The surface that the binder covers is made of a short helix near the target's C-terminus, the tail that follows it, and loops from earlier in the chain. It presents a mixture of aromatic, aliphatic, polar and charged side chains. The target is a CPCC family cysteine-rich protein from Campylobacter rectus, possibly a single domain of it, and the binder is a nanobody of 121 residues. Every structure and every change in binding described here comes from computation, not from experiment.

Target sequence: MIRCPCCGYLTMKYINANDGFCVDICPVCFWQFDNISNSDPDRSRGPNSVSLNQAKENYKKMGAMEERFLHFVRPP

Starting nanobody: QVQLVESGGGLVQAGGSLRLSCAASGFTVSNAYMAWYRQAPGKEREWVAAIYRGDGYTRYADSVKGRFTISRDNAKNTVYLQMNSLKPEDTAVYYCNVLVRTGGYLLDEYWGQGTQVTVSA

Here is the predicted structure of the unmutated complex.
């Protein structure tokens, strides 16, 4: 069980693991888990097109880590 | 190679029903985030419904809740939009949309060609 570093909800690995649901993408904000972005939160590298700090700002503003994911996110 | 092919559009009277199909190839629909969008003439493309990878959680735009149902058939690799109680304001080209990993780590976005739905008064 891990909190998503973008939105802070407990969305990673704990939810629906026995159903084959992958938790490498947060369902609440669409942040993809990435050790590089966690250790360097101002840098955009790896599977996310924006930095972790930018993703946090986007989530607060619109409800997703990027606008293109806005309609695929779900409530915590 | 990802392809999305919509079908099932047509002309229908208000109060009627249609079922749209989105046949997918190049990926498995249960491993993807899929959605329906629509665009009426002179208007912006708007989101209609989504179905999630894995557990199949669904979301709907307020304008279609209770009338439209998104579903998928994994054996046919197809996503559906069941549209009931159709209104003239539902008239639009309906597009199938997918976010899926086809290689590497990135979610890539793909669109179908669209299918016309026309609802007459």
């Amino acid at each position: 069980m891990i909190r998503c570093p973008c939105c802070g909800y407990l969305t990673m690995k704990y939810i629906n693991a026995n159903d084959g649901f992958c938790v490498d993408i947060c369902p609440v904000c669409f942040w993809q888990f990435d050790n590089i972005s966690n250790s360097d939160p101002d840098r955009s590298r790896g599977p996310n097109s924006v930095s972790l700090n930018q993703a946090k700002e986007n989530y607060k503003k619109m409800g997703a880590m990027e606008e293109r994911f806005l309609h695929f996110v779900r409530p915590p | 190679q990802v392809q999305l092919v919509e079908s099932g559009g047509g002309l229908v009277q208000a109060g009627g029903s249609l079922r749209l199909s989105c046949a997918a190839s190049g990926f498995t629909v249960s491993n993807a985030y899929m959605a329906w969008y629509r665009q009426a003439p002179g208007k912006e493309r708007e989101w209609v419904a989504a179905i999630y990878r894995g557990d199949g959680y669904t979301r709907y735009a307020d304008s279609v809740k209770g009338r439209f149902t998104i579903s998928r058939d994994n054996a046919k690799n197809t996503v559906y939009l069941q549209m009931n109680s159709l209104k003239p304001e539902d008239t639009a080209v309906y597009y199938c949309n997918v976010l899926v990993r086809t290689g590497g780590y990135l979610l890539d976005e793909y669109w179908g060609q669209g299918t016309q739905v026309t609802v007459s008064a």

Residues are numbered sequentially along each chain, not by an antibody scheme. Each design is made from the best one so far, called the parent, and is compared with it.

## Design 1: R101->H

The first substitution, R101->H, lies in the nanobody's CDR3. The starting nanobody cannot be placed reliably on the target, so R101 has no contacts that can be assigned.

The design is predicted to bind far better and becomes the parent. H101 rests against the target's V23, I25 and Q32 and forms a hydrogen bond with Q32. A compact ring with polar nitrogens can cover aliphatic side chains while pairing with an amide, which probably suits this spot better than a long, charged arginine.

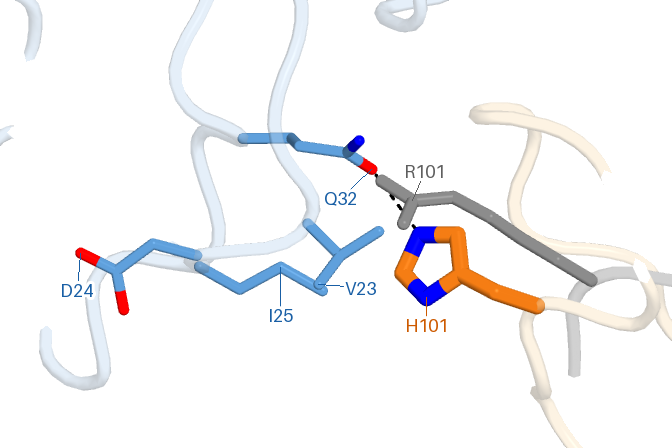
R101->H beside the target's V23, D24, I25 and Q32, with the old side chain in gray, the new one in orange and target residues in blue. Each close-up shows one of several predicted models, with close polar atoms joined by dashes; the text counts only contacts that most of the models share.

## Design 2: Y33->F and H101->Y

In CDR1, Y33->F removes the hydroxyl from a ring that touches the target's F30 and F72. In CDR3, H101->Y enlarges the ring that meets the target's V23, I25 and Q32.

Together the substitutions are predicted to impair binding, and the parent is kept. F33 adds a contact with the target's I25, Y101 retains the histidine's partners and hydrogen bond, and the binder's R59 gains a hydrogen bond to the backbone of target H71. However, the binder's Y105 and L107 lose touch with target C22 and F69, respectively. The larger ring may nudge CDR3 out of position, although this design alone cannot separate the two substitutions.

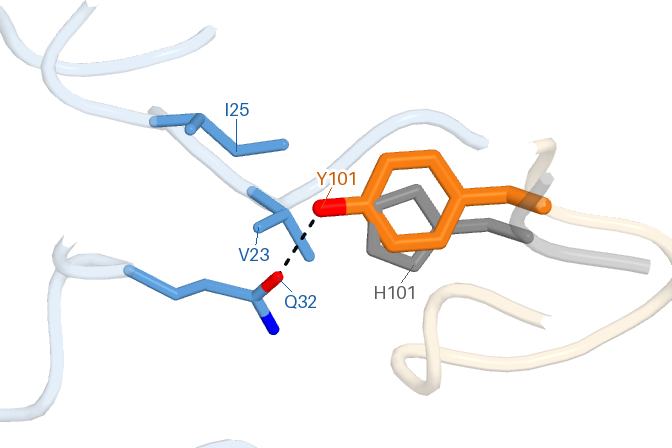
H101->Y with the target's V23, I25 and Q32.

## Design 3: Y105->T

Y105->T puts a short, branched side chain into CDR3. The parent's tyrosine lies against the target's D19, F21 and C22, hydrogen bonds to D19, and uses its backbone to bond to Q32.

This substitution is predicted to be severely damaging and is dropped. The model no longer settles on a dependable arrangement of the two proteins. Threonine keeps a hydroxyl but has neither the reach nor the flat face of tyrosine, so it probably cannot cover this target loop.

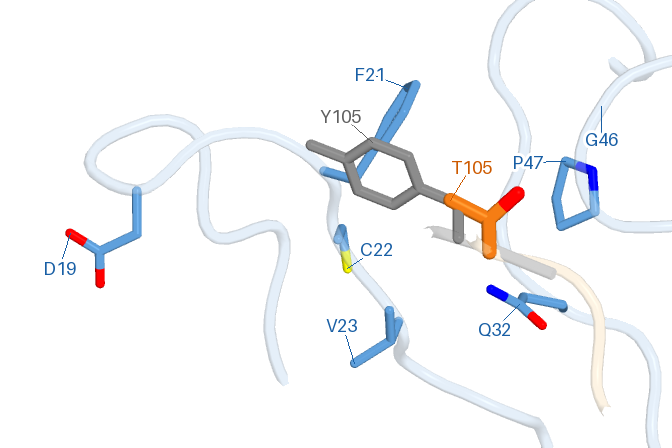
Y105->T near the target's D19, F21, C22, V23, Q32, G46 and P47.

## Design 4: Y33->F

Here Y33->F is made alone, at the CDR1 position that contacts the target's F30 and F72.

The change is predicted to be tolerated, with no clear gain, so the parent stays. F33 keeps both contacts and adds target I25. The binder's Y52 gains a hydrogen bond to the backbone of target R74, while its R59 touches target H71 and bonds to that residue's backbone. The hydroxyl at position 33 thus appears dispensable, which points to H101->Y as the likelier cause of the loss in design 2.

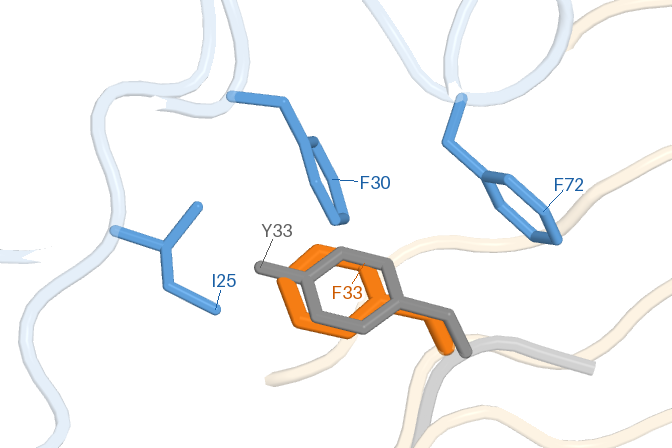
Y33->F with the target's I25, F30 and F72.

## Design 5: A50->G and N97->I

A50->G removes a CDR2 methyl group that sits against the target's F72. N97->I makes a CDR3 residue that only grazes the same ring hydrophobic and branched.

The pair is predicted to bind far worse, and neither substitution is kept. No trustworthy complex emerges from the model. Glycine may leave a gap beside target F72 and loosen the binder's strand, or isoleucine may crowd the ring; either or both could be responsible.

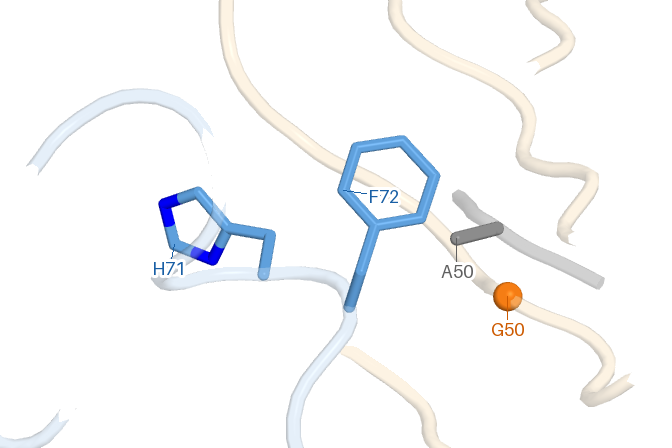
A50->G next to the target's H71 and F72.

## Design 6: R53->I

The binder's R53, in CDR2, donates a hydrogen bond to the backbone of the target's V23. R53->I substitutes a side chain that cannot do so.

Predicted binding is essentially unchanged, and the parent is retained. I53 makes no consistent contact with the target, and the neighbouring Y52 loses its contact with target F72 and its hydrogen bonds to the backbone of F72 and V73. Meanwhile, the binder's R59 and Y105 pick up contacts with target H71 and P47, respectively. Either these gains compensate or the lost interactions contribute little.

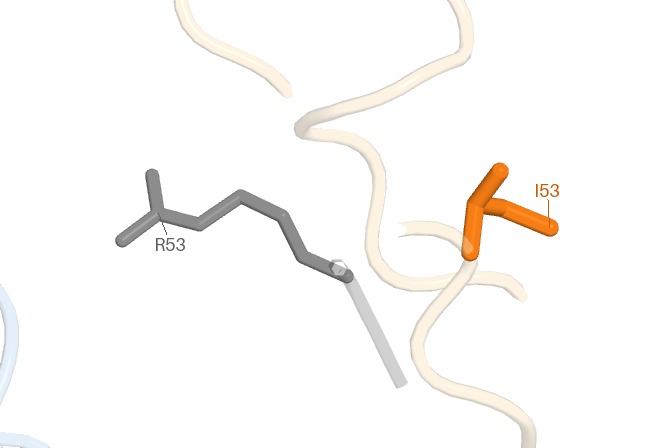
R53->I, with the old binder laid onto the new pose and no target residue close enough to be drawn.

## Design 7: Y52->E and L99->Y

Y52->E replaces a CDR2 tyrosine that lies along the target's F72, V73 and R74 and hydrogen bonds to the backbone of H71, F72 and V73. L99->Y replaces a CDR3 leucine that touches the target's F30, F69 and F72.

The combination is predicted to be highly advantageous, making this design the new parent. E52 still touches target F72 and forms a salt bridge with R74, while Y99 sits against target F69 and F72. The binder's Y105 trades target C22 for G46 and P47, and its L106 lets go of P47. An aromatic ring at 99 may fit the two phenylalanines better, and removing the ring at 52 may relieve crowding, but neither substitution can be given the credit alone.

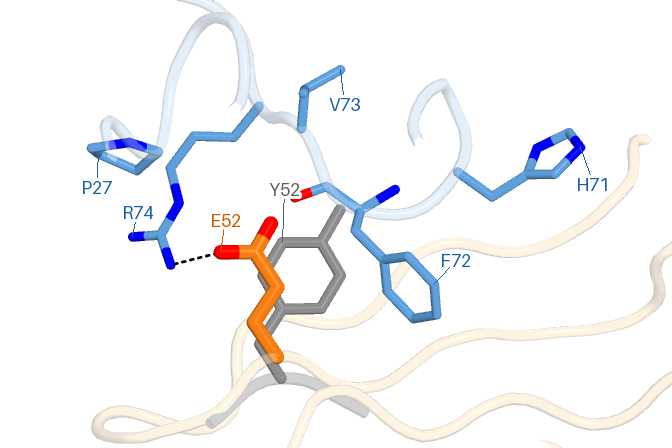
Y52->E with the target's P27, H71, F72, V73 and R74.

## Design 8: A35->L

A35->L enlarges a small CDR1 side chain that is in contact with the target's F72.

The design is predicted to bind much more weakly and is set aside. L35 touches the same residue and finds no new partner, so the contacts alone do not explain the loss. Alanine probably leaves just enough room for the target's ring, whereas leucine keeps it from seating fully.

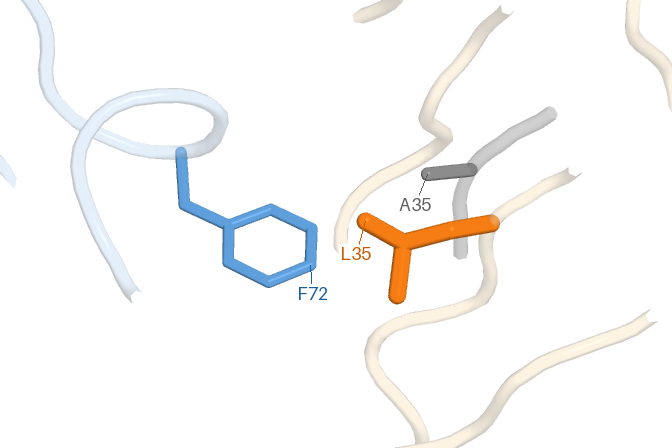
A35->L beside the target's F72.

## Design 9: G104->D and Y105->V

G104->D and Y105->V alter adjacent CDR3 residues. The glycine brushes the target's F21 and V23. The tyrosine now covers target F21, G46 and P47, and its backbone bonds to Q32.

These substitutions are predicted to be harmful, and the parent stands. D104 has no lasting partner. V105 keeps target F21, P47 and the Q32 bond but loses G46, while the binder's R59 and L106 gain contacts with target H71 and P47, respectively. Valine offers less surface than tyrosine, and aspartate may restrict a turn that glycine allows; their separate effects are unknown.

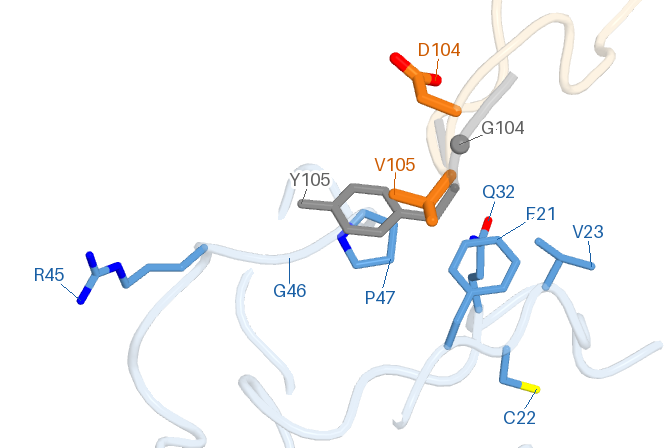
Y105->V and G104->D near the target's F21, C22, V23, Q32, R45, G46 and P47.

## Design 10: Y33->N and E52->M

Y33->N removes the CDR1 ring, which in this parent touches the target's I25, F30 and F72. E52->M removes the CDR2 carboxylate, whose side chain meets target F72 and pairs with R74.

The design is predicted to bind worse and is not carried forward. N33 keeps target F30 and F72 but loses I25, which the binder's H101 now touches. M52 contacts target F72 and V73, with no salt bridge, and the binder's R59 reaches target H71. A small amide is plausibly a poor cover for a hydrophobic patch, though the bulk of methionine may also contribute.

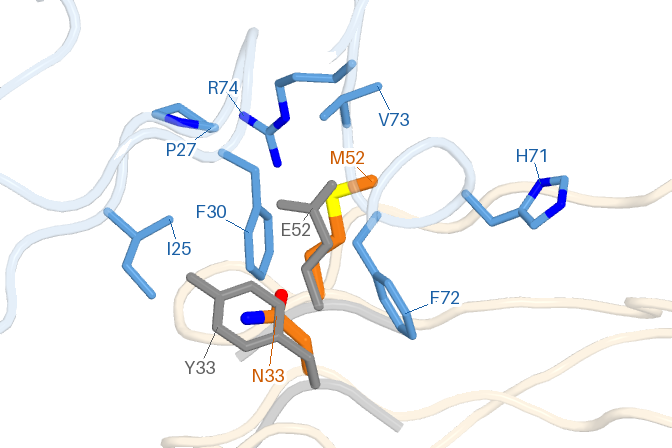
E52->M and Y33->N with the target's I25, P27, F30, H71, F72, V73 and R74.

## Design 11: Y33->R and D55->N

Y33->R places a positive charge where the binder's tyrosine meets the target's I25, F30 and F72. D55->N neutralizes a CDR2 aspartate that forms a salt bridge with the target's R74.

The pair is predicted to impair binding greatly, so the parent remains. The position of the nanobody on the target becomes uncertain. Burying a charge among hydrophobic residues is usually costly, and losing the salt bridge could add to that cost, but the two effects cannot be separated here.

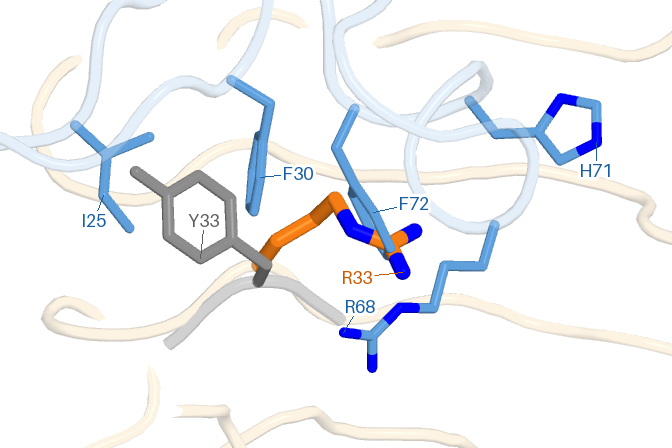
Y33->R, with the variant laid onto the parent's pose, near the target's I25, F30, R68, H71 and F72.

## Design 12: Y57->K and N97->H

Y57->K replaces a CDR2 ring that lies against the target's R74. N97->H enlarges the CDR3 residue that makes only glancing contact with the target's F72.

The result is predicted to be strongly damaging, and both substitutions are discarded. K57 still touches target R74 but brings a like charge close to it, and H97 now presses against target F72. Repulsion in place of a favorable ring-to-arginine contact is one likely cause, and crowding of F72 is another.

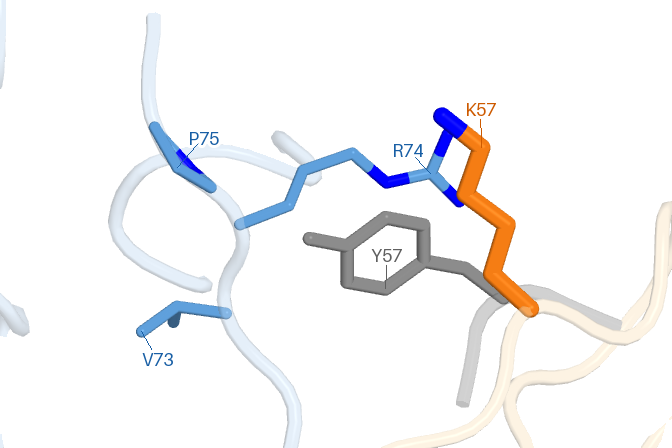
Y57->K with the target's V73, R74 and P75.

## Design 13: I51->V

I51->V shortens a CDR2 side chain that has only marginal contact with the target's F72.

The substitution is predicted to be harmless but no improvement, and the parent is unchanged. V51 is equally peripheral, and the one new contact is between the binder's R59 and target H71. This side chain probably faces mainly into the nanobody, where valine can do a similar job.

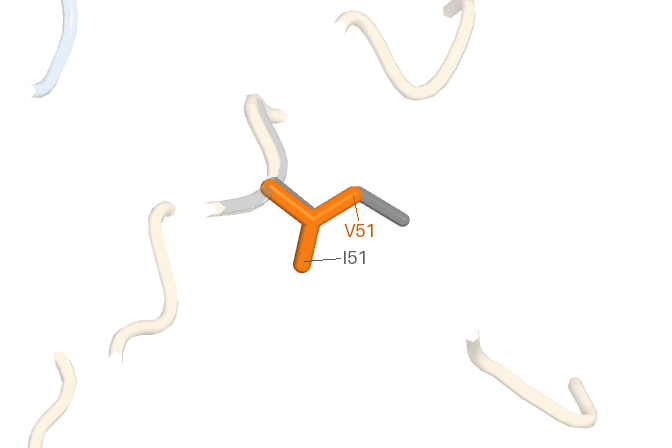
I51->V, with no target residue near enough to be drawn.

## Design 14: Y105->M

Y105->M exchanges the CDR3 ring for a flexible hydrophobic chain. The tyrosine contacts the target's F21, G46 and P47 and makes a backbone hydrogen bond to Q32.

This design is predicted to bind more weakly and is not adopted. M105 retains target F21 and P47 but loses G46 and the Q32 bond, while the binder's L106 gains a contact with P47. Taken with the threonine and valine variants, this suggests that the site prefers a broad, rigid ring and that hydrophobicity alone is insufficient.

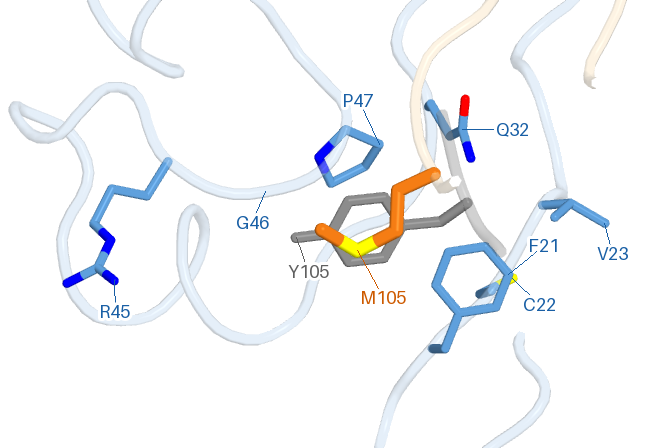
Y105->M among the target's F21, C22, V23, Q32, R45, G46 and P47.

## Design 15: E52->A

E52->A cuts back to a methyl group the CDR2 glutamate that touches the target's F72 and forms a salt bridge with R74.

The substitution is predicted to improve binding, and this design becomes the parent. A52 only skims target F72 and R74, so the gain does not come from added contacts. The glutamate may have cost more in crowding and lost hydration than its salt bridge returned. That charge pair therefore seems unlikely to explain the gain in design 7.

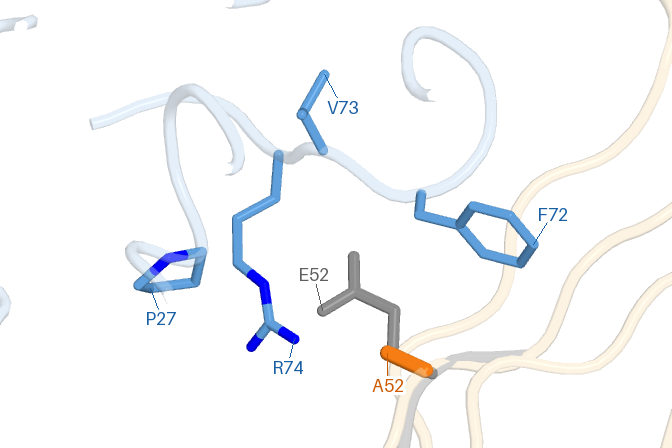
E52->A with the target's P27, F72, V73 and R74.

## Design 16: D55->S

D55->S puts a small, neutral side chain in place of the CDR2 aspartate that pairs with the target's R74.

The change is predicted to be harmful, and the parent is kept. S55 holds no stable contact with the target, so the lost salt bridge is the likely cause. Two acidic residues near the same arginine can evidently differ in value: the model favors keeping the one at 55 and removing the one at 52.

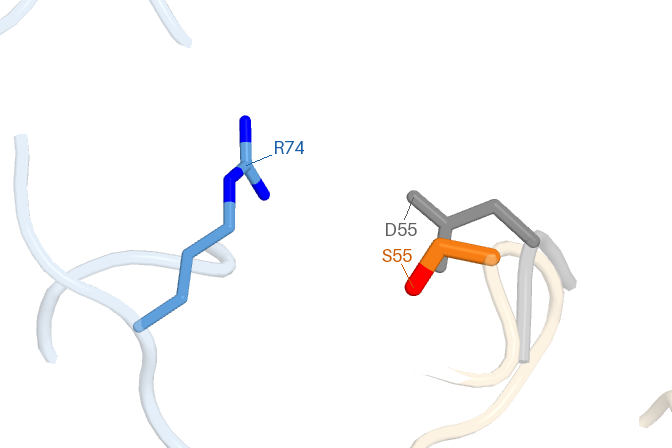
D55->S beside the target's R74.

## What the target wants

The best design overall is design 15, which carries R101->H, Y52->A and L99->Y relative to the start. It is predicted to bind far better than the starting nanobody, and its interface is modelled with confidence.

Final nanobody: QVQLVESGGGLVQAGGSLRLSCAASGFTVSNAYMAWYRQAPGKEREWVAAIARGDGYTRYADSVKGRFTISRDNAKNTVYLQMNSLKPEDTAVYYCNVYVHTGGYLLDEYWGQGTQVTVSA

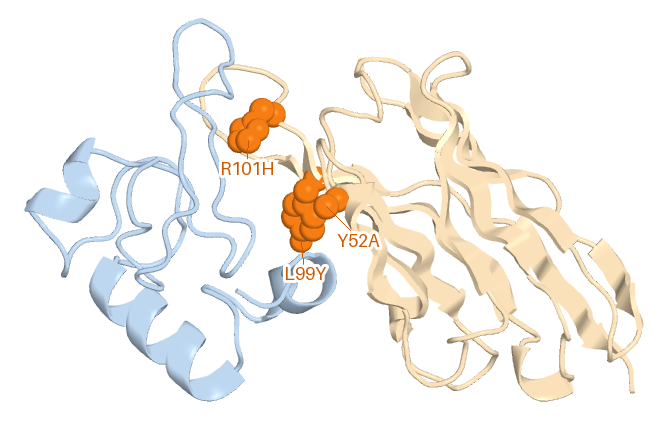
The whole final complex, with the target in pale blue, the binder in pale orange and the side chains that differ from the start as orange spheres.

The predictions favor a binder that surrounds the target's F72 with aromatic rings at positions 33 and 99 and small residues at 35 and 50. Tyrosine and phenylalanine serve about equally at 33. The binder's L107 extends this hydrophobic contact across target I25, F30 and F69. Beside it, the binder's W47 and R59 flank target H71, and R59 bonds to the backbone of L70 and V73, although none of these three binder positions is varied.

Along the target's loops, the predictions favor histidine at binder position 101, hydrogen bonded to Q32, and tyrosine at 105, spread over F21, G46 and P47. Between them, the backbone of the binder's G104 bonds to target N18 and D19. At the target's R74, they favor aspartate at 55, tyrosine at 57 and a small alanine at 52. Positions 51 and 53 each tolerate the one substitution tried.

The clearest things to avoid, according to the predictions, are added bulk at 35, loss of the ring at 105 and loss of the negative charge at 55. Paired substitutions argue, less certainly, against a polar or charged replacement for the ring at 33, a positive charge at 57, glycine at 50, aspartate at 104 and larger side chains at 97 or 101.